Scientist: This site on Cupin, a protein from Bacillales, is mostly nonpolar side chains on strands, with polar groups nearby. A minibinder has to cover that greasy surface without stranding polar atoms away from water. Here are the two chains.

Target: MQIVNFGKAAGNEINNYDSILSTYSKIMKTEEPTNIGLIHIEKGGVVGYHQAPVPQLFVVVNGEGWVEGEDKKKVYLKSGEGVFWNKGEGHLSGSDEGLTALVIQSEELKV

Starting binder: GKLGSFSLEFPEPMTEDEAALIIRVIARAFDLKAVKKERRPGGYLDVAFRDADSDTDDNLKKLRIKIQ

Structure prediction before any mutation:
């Protein structure tokens, strides 16, 4: 499980990442089925524990909440923060007050 | 893998800050560069992306977000 940050402060990382990885990522990417969508977790809600069927990015767009990986330790996330799960990683997500997250799932997804 | 062309429309209104975040995440996740942002009637923001190392618009990815 990798924690990722997409806030304005992470812009330098995005620029360095894009500059270095643009050529490399193009070589490694293949055509893949891709899902992009929103998950809403209501106040006190949980998305129950399961394994990621493909690599998955989960980024909080509004509100705040938490995620757990296989170690069962909560990591709290707010808007602009997210998590990347590798294929097969067990995970759980929830929110005490509610959140909306952008979810991207694709076999070739990397961060 | 390169994605082919696609079009996405988000089903609910977003704030300006949320839309900016969604654009950044999609661009980074798929190694894209936003090349056009256009305001449309009805409160929509249309974004076109090109692959980061592409010189042409033959394979654009398109995103539509309704702005609150």
């Amino acid at each position: 499980m990798q924690i990722v940050n997409f806030g304005k402060a992470a812009g330098n990382e995005i620029n360095n990442y894009d500059s270095i990885l643009s050529t490399y990522s193009k070589i490694m990417k293949t055509e893949e089925p891709t899902n992009i969508g929103l998950i809403h977790i209501e106040k006190g809600g949980v998305v129950g524990y399961h394994q990621a069927p493909v690599p998955q990015l989960f980024v909080v767009v509004n509100g705040e909440g938490w995620v757990e990986g296989e170690d069962k330790k909560k990591v709290y996330l707010k808007s602009g923060e997210g998590v990347f799960w590798n294929k097969g990683e067990g995970h759980l997500s929830g929110s005490d007050e509610g959140l909306t997250a952008l979810v991207i799932q694709s076999e070739e997804l990397k961060v | 893998g390169k994605l082919g062309s696609f079009s996405l429309e988000f089903p609910e209104p977003m704030t300006e800050d949320e839309a900016a975040l969604i654009i950044r995440v999609i661009a980074r996740a798929f190694d894209l560069k936003a090349v056009k942002k256009e305001r449309r009637p009805g409160g929509y923001l249309d974004v076109a992306f090109r692959d980061a190392d592409s010189d042409t618009d033959d394979n654009l990815k398109k995103l539509r977000i309704k702005i609150q």

Colleague: Every structure and binding effect here is a prediction, and none of these binders has been made or tested. The binder's first helix lies across the target's F6, V59, V61 and L102, with its first strand and a loop near the target's I36, L38 and H40. Each round is compared with the reference, the best design so far, beginning with this one.

Scientist: The first round changes the binder's E to Q at position 12, V to L at 25 and F to Y at 30. What happens?

Colleague: Predicted binding is much weaker, and the variant has no reliable placement. In the reference, E12 hydrogen-bonds to the target's H40, V25 rests against its F6, V59 and L102, and F30 covers its T34, I36 and I104. A longer side chain at 25 or a hydroxyl at 30 may suit those largely nonpolar surfaces poorly.

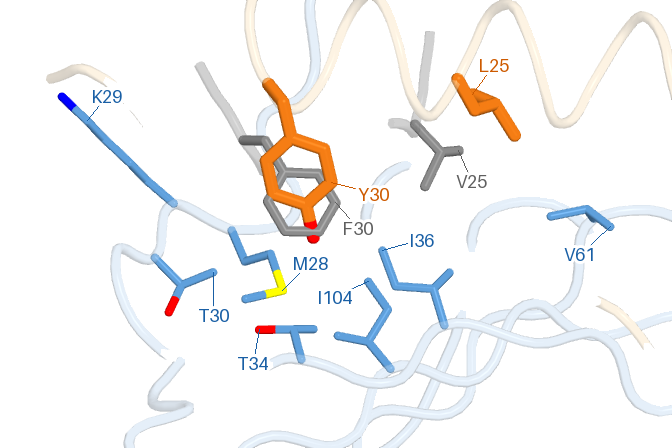
F to Y at 30 and V to L at 25, with old side chains gray, new ones orange and target residues, including T34, I36, V61 and I104, blue. Dashes in these pictures mark polar contacts in a single prediction; the text goes by what most predictions agree on, which may be fewer bonds.

Scientist: What about E to F at position 18 and L to I at 21, both in the helix?

Colleague: The pair is predicted to destabilize the complex severely, leaving its arrangement uncertain. Phenylalanine cannot make E18's hydrogen bond to the target's N62. Isoleucine branches closer to the backbone than leucine, so it may fit differently against the target's F6, V61 and G80.

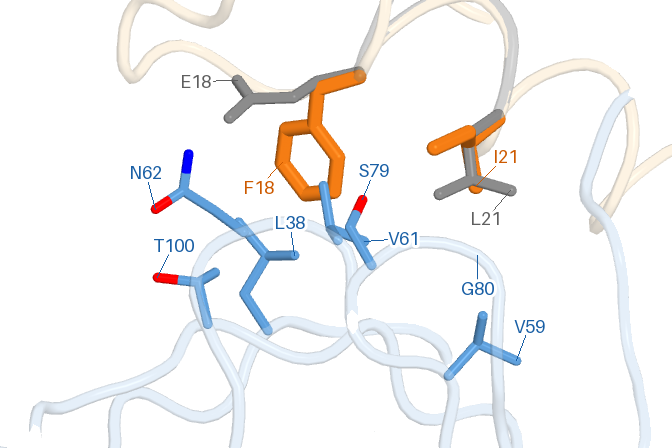
L to I at 21 and E to F at 18, overlaid on the earlier pose near target V61, N62 and G80.

Scientist: And R to L at position 24, F to E at 30 and D to K at 53?

Colleague: That scores far below the reference, with no dependable pose. Leucine cannot replace R24's hydrogen bond to the backbone of the target's F6, and glutamate would bring a charge to the target's I36 and I104. D53 has no lasting contact to lose.

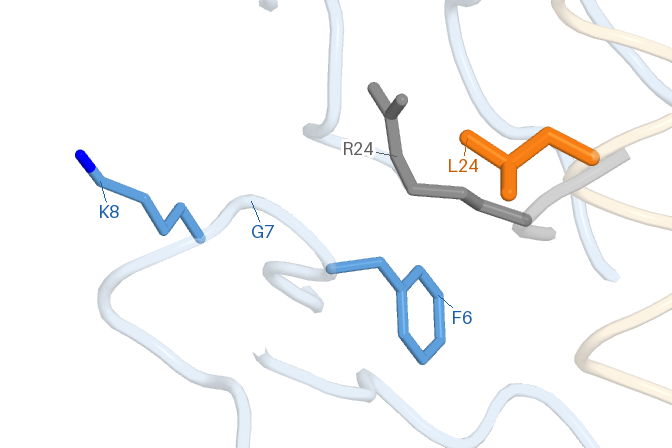
R to L at 24, beside target F6, G7 and K8.

Scientist: Suppose we take R to S at position 24 and V to Y at 25.

Colleague: Predicted affinity decreases sharply, and the docking is unresolved. Serine is probably too short to reach the target backbone as arginine does, while tyrosine may crowd the target's F6, V59 and L102.

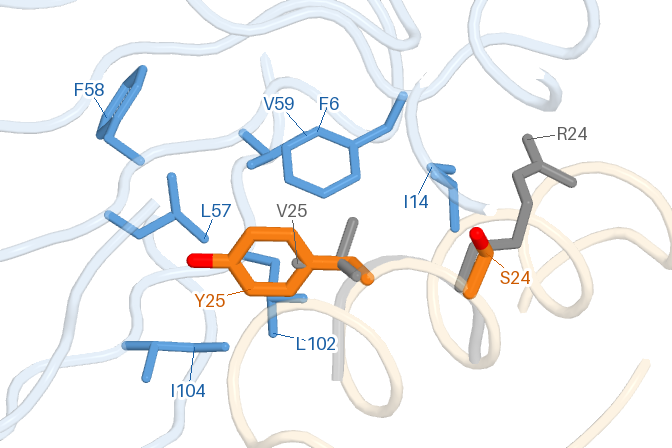
V to Y at 25 and R to S at 24, overlaid on the earlier pose near target F6, V59 and L102.

Scientist: In the first strand, how do S to D at position 7 and L to V at 8 fare?

Colleague: They are expected to enhance affinity, and this becomes the reference. V8 sits against the target's I36, which L8 only grazes, while position 7 stays out of contact. The binder also moves: its D17 gains a salt bridge to the target's K8, and its E12 leaves the target's L38. The benefit may come from that repositioning as a whole.

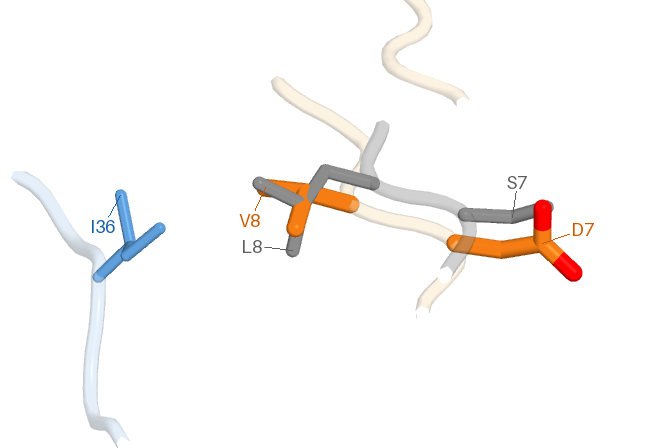
L to V at 8 and S to D at 7, with target I36.

Scientist: Next come L to G at position 3, R to P at 24 and A to F at 29.

Colleague: These are predicted to destabilize the complex greatly, and no trustworthy pose emerges. Glycine drops the loop side chain lying against the target's T34 and I36. Proline tends to break helices, and it removes the arginine that meets the target's F6 backbone and K8. Phenylalanine may be too large where A29 skims the target's L57, I104 and L109.

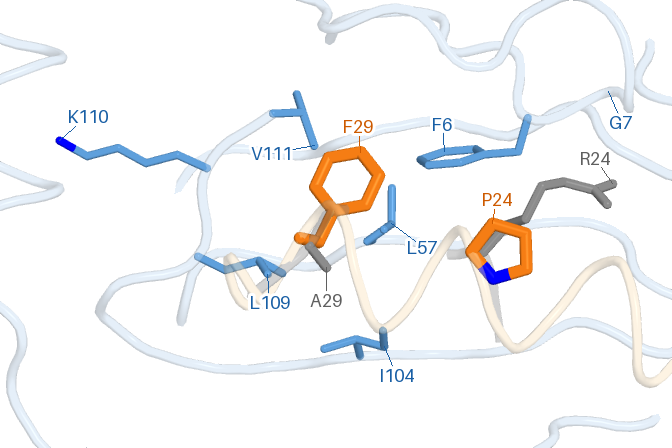
A to F at 29 and R to P at 24, overlaid on the earlier pose near target F6, L57, I104 and L109.

Scientist: What follows from K to R at position 2, P to S at 11 and M to F at 14, all in loops?

Colleague: Predicted affinity increases, so all three carry forward. The binder resettles, and F14 lies against the target's L38 and V61, where methionine only brushes L38. A broad ring plausibly covers those nonpolar side chains better. Neither R2 nor S11 holds a contact, though their contribution cannot be excluded.

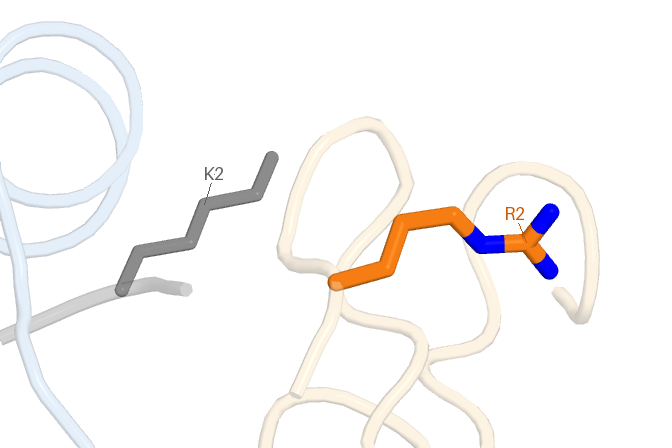
K to R at 2, with the old binder overlaid on the new pose and no target residue close enough to draw.

Scientist: Back in the helix, what of L to F at position 21 and V to K at 25?

Colleague: Predicted binding is far weaker, with the placement in doubt. Lysine would put a charge among the target's F6, V59 and L102, where burial is costly. A ring at 21 may also crowd the target's F6 and G80, which leucine touches.

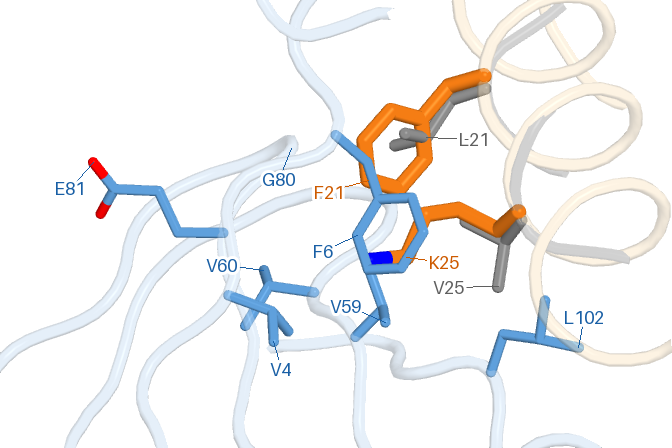
L to F at 21 and V to K at 25, overlaid on the earlier pose near target F6, V59, G80 and L102.

Scientist: Consider F to W at position 14, L to Q at 21 and V to I at 25.

Colleague: The set is expected to reduce affinity greatly, and it yields no credible pose. Glutamine brings a polar amide to the target's F6. Tryptophan adds bulk by the target's L38 and V61, as isoleucine does by its V59 and L102. Any of these could be responsible.

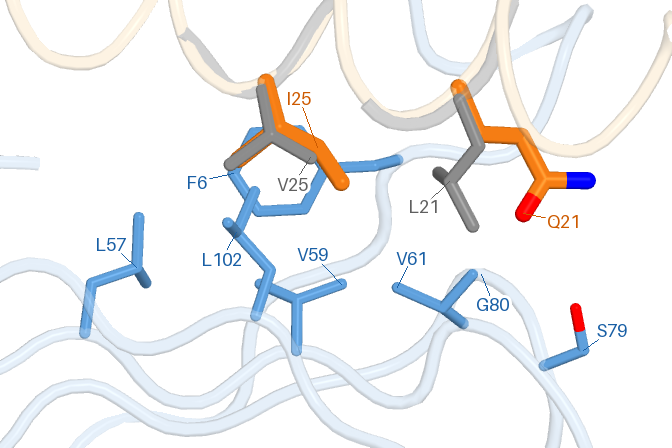
V to I at 25 and L to Q at 21, overlaid on the earlier pose near target F6, V59, G80 and L102.

Scientist: How about V to M at position 25, I to L at 26 and S to E at 54?

Colleague: The variant scores far below the reference. M25 keeps valine's partners, the target's F6, V59 and L102, and L26 trades light contact with the target's L102 and I104 for firmer contact with its I36. But the binder shifts, its L3 leaves the target's T34, and position 54 loses a faint contact with the target's K26. Methionine's length may displace the helix, although the contacts hardly explain so large a drop.

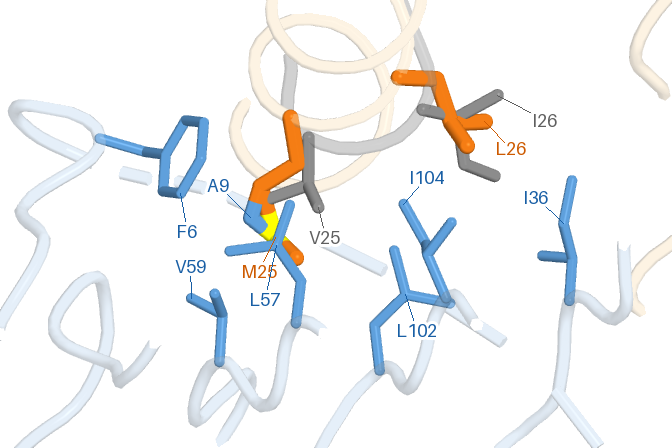
V to M at 25 and I to L at 26, among target F6, I36, V59, L102 and I104.

Scientist: Then I to E at position 26, A to I at 29 and A to E at 52?

Colleague: Predicted affinity decreases steeply, and the binder's position cannot be pinned down. I26 and A29 only skirt the target's nonpolar surface around I104, yet a charge at 26 or extra bulk at 29 may still be unwelcome. A52 makes no regular contact.

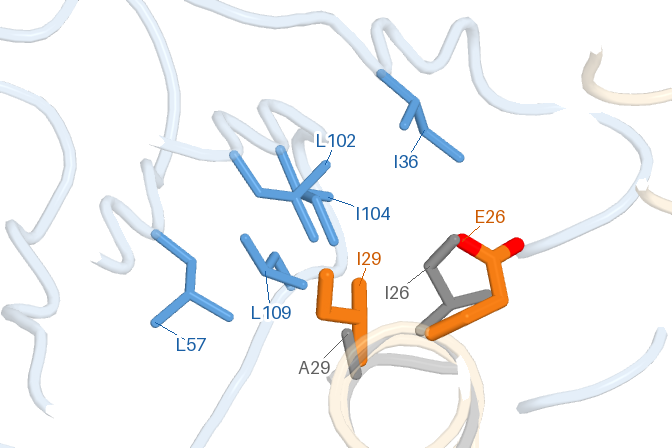
A to I at 29 and I to E at 26, overlaid on the earlier pose near target L57, L102, I104 and L109.

Scientist: What do G to K at position 4, F to L at 6 and Y to W at 44 do?

Colleague: Together they are predicted to stabilize the complex, giving a new reference. The pose adjusts, and K4 comes just within reach of the target's oppositely charged E31. The binder's L6 grazes the target's I36, as the phenylalanine does, and strand position 44 stays off the interface. Such slight contacts leave the gain unexplained.

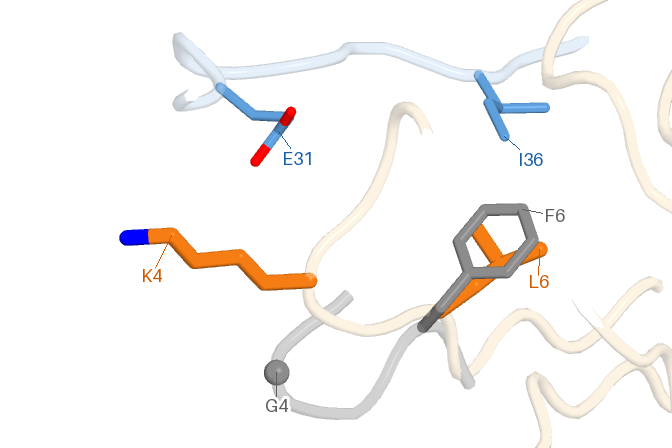
G to K at 4 and F to L at 6, near target E31 and I36, with the old binder overlaid on the new pose.

Scientist: Now take L to H at position 3, F to W at 10 and F to L at 14.

Colleague: Predicted binding becomes much weaker. W10 loses phenylalanine's hold on the target's L38 and L102, L14 keeps only a light touch on L38, and H3 no longer brushes the target's T34. As the binder moves, its E18 slips off the target's N62 and its I22 off V61. The two phenylalanines may therefore help seat the helix.

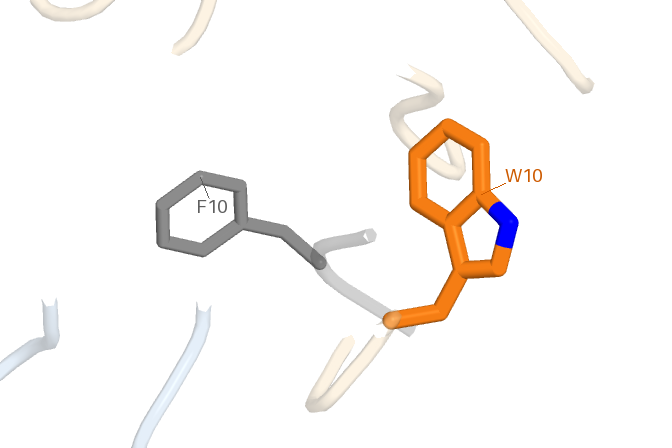
F to W at 10, with the old binder overlaid on the new pose and no target residue near enough to show.

Scientist: And K to G at position 4, V to L at 8 and K to Y at 62?

Colleague: Predicted affinity is about unchanged, so the reference stays. In a shifted pose, G4 brushes the target's T30 instead of E31, L8 meets its I36 more fully than valine now does, and binder position 62 remains out of contact. Two earlier changes are undone with no net cost, suggesting that neither K4 nor V8 is essential.

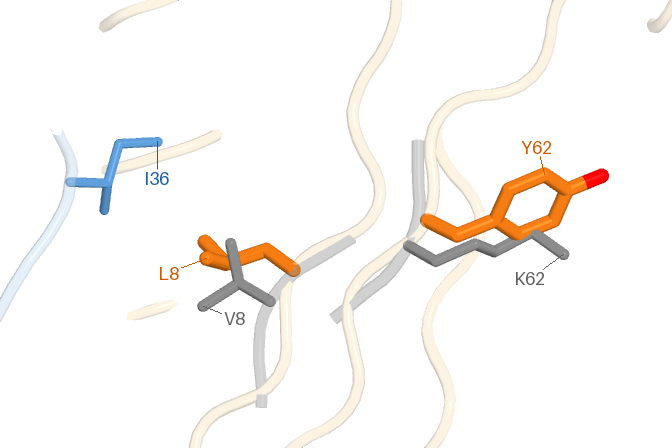
V to L at 8 and K to Y at 62, with target I36.

Scientist: Where do R to I at position 28 and K to H at 33 leave us?

Colleague: They score roughly level with the reference and are not kept. I28 gives up arginine's hydrogen bond to the target's N5 backbone and its contact with the target's F6, while H33 stops grazing the target's I14. The binder shifts and its L21 gains the target's V59, which may compensate.

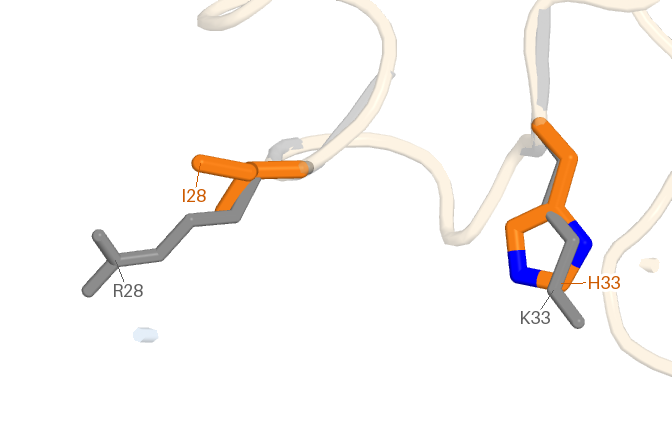
R to I at 28 and K to H at 33, with the old binder overlaid on the new pose and no target residue in drawing range.

Scientist: What about E to S at position 12 with R to K at 28?

Colleague: That is expected to reduce affinity. The pose moves, S12 lacks glutamate's hydrogen bond to the target's H40, and K28 loses the target's N5 and F6. Since the previous round tolerates losing R28, the H40 bond is the likelier cause, though it is not isolated.

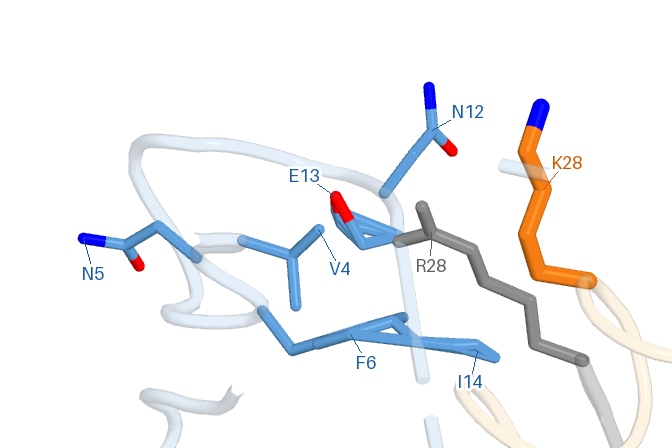
R to K at 28, near target V4, N5 and F6.

Scientist: How do K to Y at position 4, V to M at 25 and D to S at 53 compare?

Colleague: They score far below the reference. M25 keeps the target's V59 and L102 but leaves its F6 for L57 and I104. Y4 still grazes the target's E31, and S53 loses a marginal contact with its K26. Those two sit at the fringe, which points toward methionine: reaching more nonpolar residues need not mean fitting better.

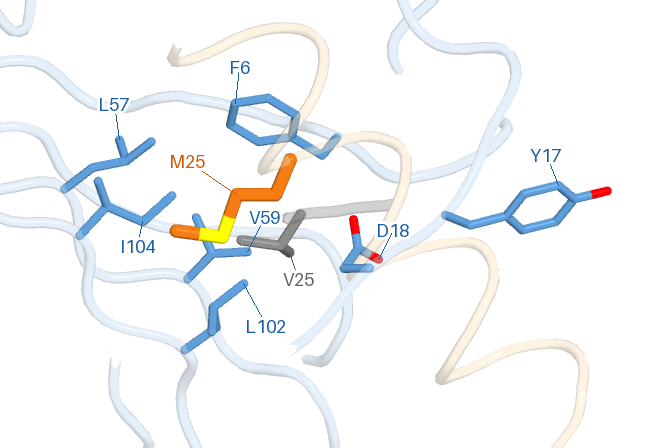
V to M at 25, among target F6, L57, V59, L102 and I104.

Scientist: And F to T at position 10 with V to F at 25?

Colleague: The complex is predicted to be strongly destabilized, with no well-defined pose. Threonine is small and partly polar, a poor substitute for a ring covering the target's L38 and L102. Phenylalanine at 25 may overfill the space beside the target's F6 and V59.

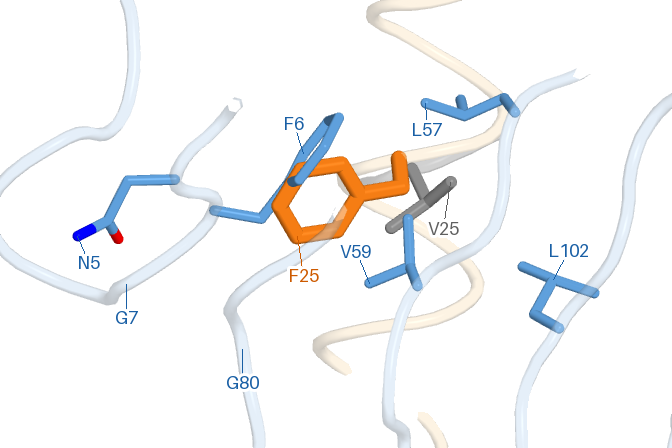
V to F at 25, overlaid on the earlier pose near target F6, V59 and L102.

Scientist: Which design comes out best overall?

Colleague: The reference from round twelve, with a confidently modelled interface and predicted binding far stronger than the start. It carries R2, K4, L6, D7, V8, S11, F14 and W44.

Final binder: GRLKSLDVEFSEPFTEDEAALIIRVIARAFDLKAVKKERRPGGWLDVAFRDADSDTDDNLKKLRIKIQ

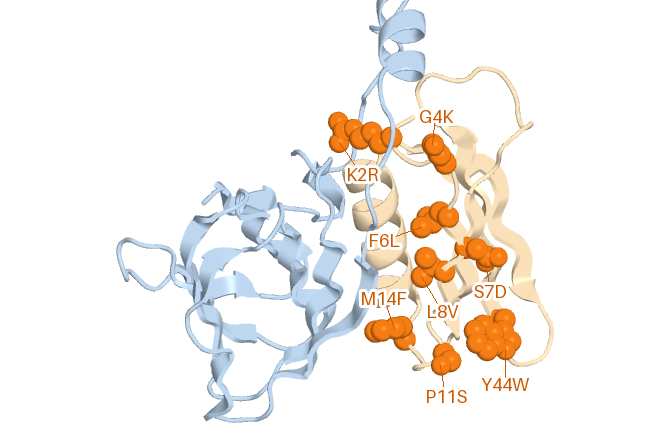
The whole final complex, with the target pale blue, the binder pale orange and side chains that differ from the start as orange spheres.

Scientist: So what does this target want from a binder?

Colleague: The predictions favor a closely fitted nonpolar core. On the helix, that means compact V25 against the target's F6, V59 and L102, flanked by aliphatic L21 and I22 reaching its V61. They favor phenylalanines around it: the binder's F10 on the target's L38 and L102, F14 on L38 and V61, and F30 on T34, I36 and I104. At the rim they favor hydrogen bonds, from the binder's E12 to the target's H40, E18 to N62, and R24 to the F6 backbone. Binder positions 4, 8 and 28 appear more forgiving.

Because changes always come in groups, each preference is an inference. Still, every variant with a larger residue at binder position 25 scores far below its reference. The predictions also argue against charges facing the nonpolar core, extra bulk at 29, proline in the helix, and swapping the interface phenylalanines for either larger or smaller side chains.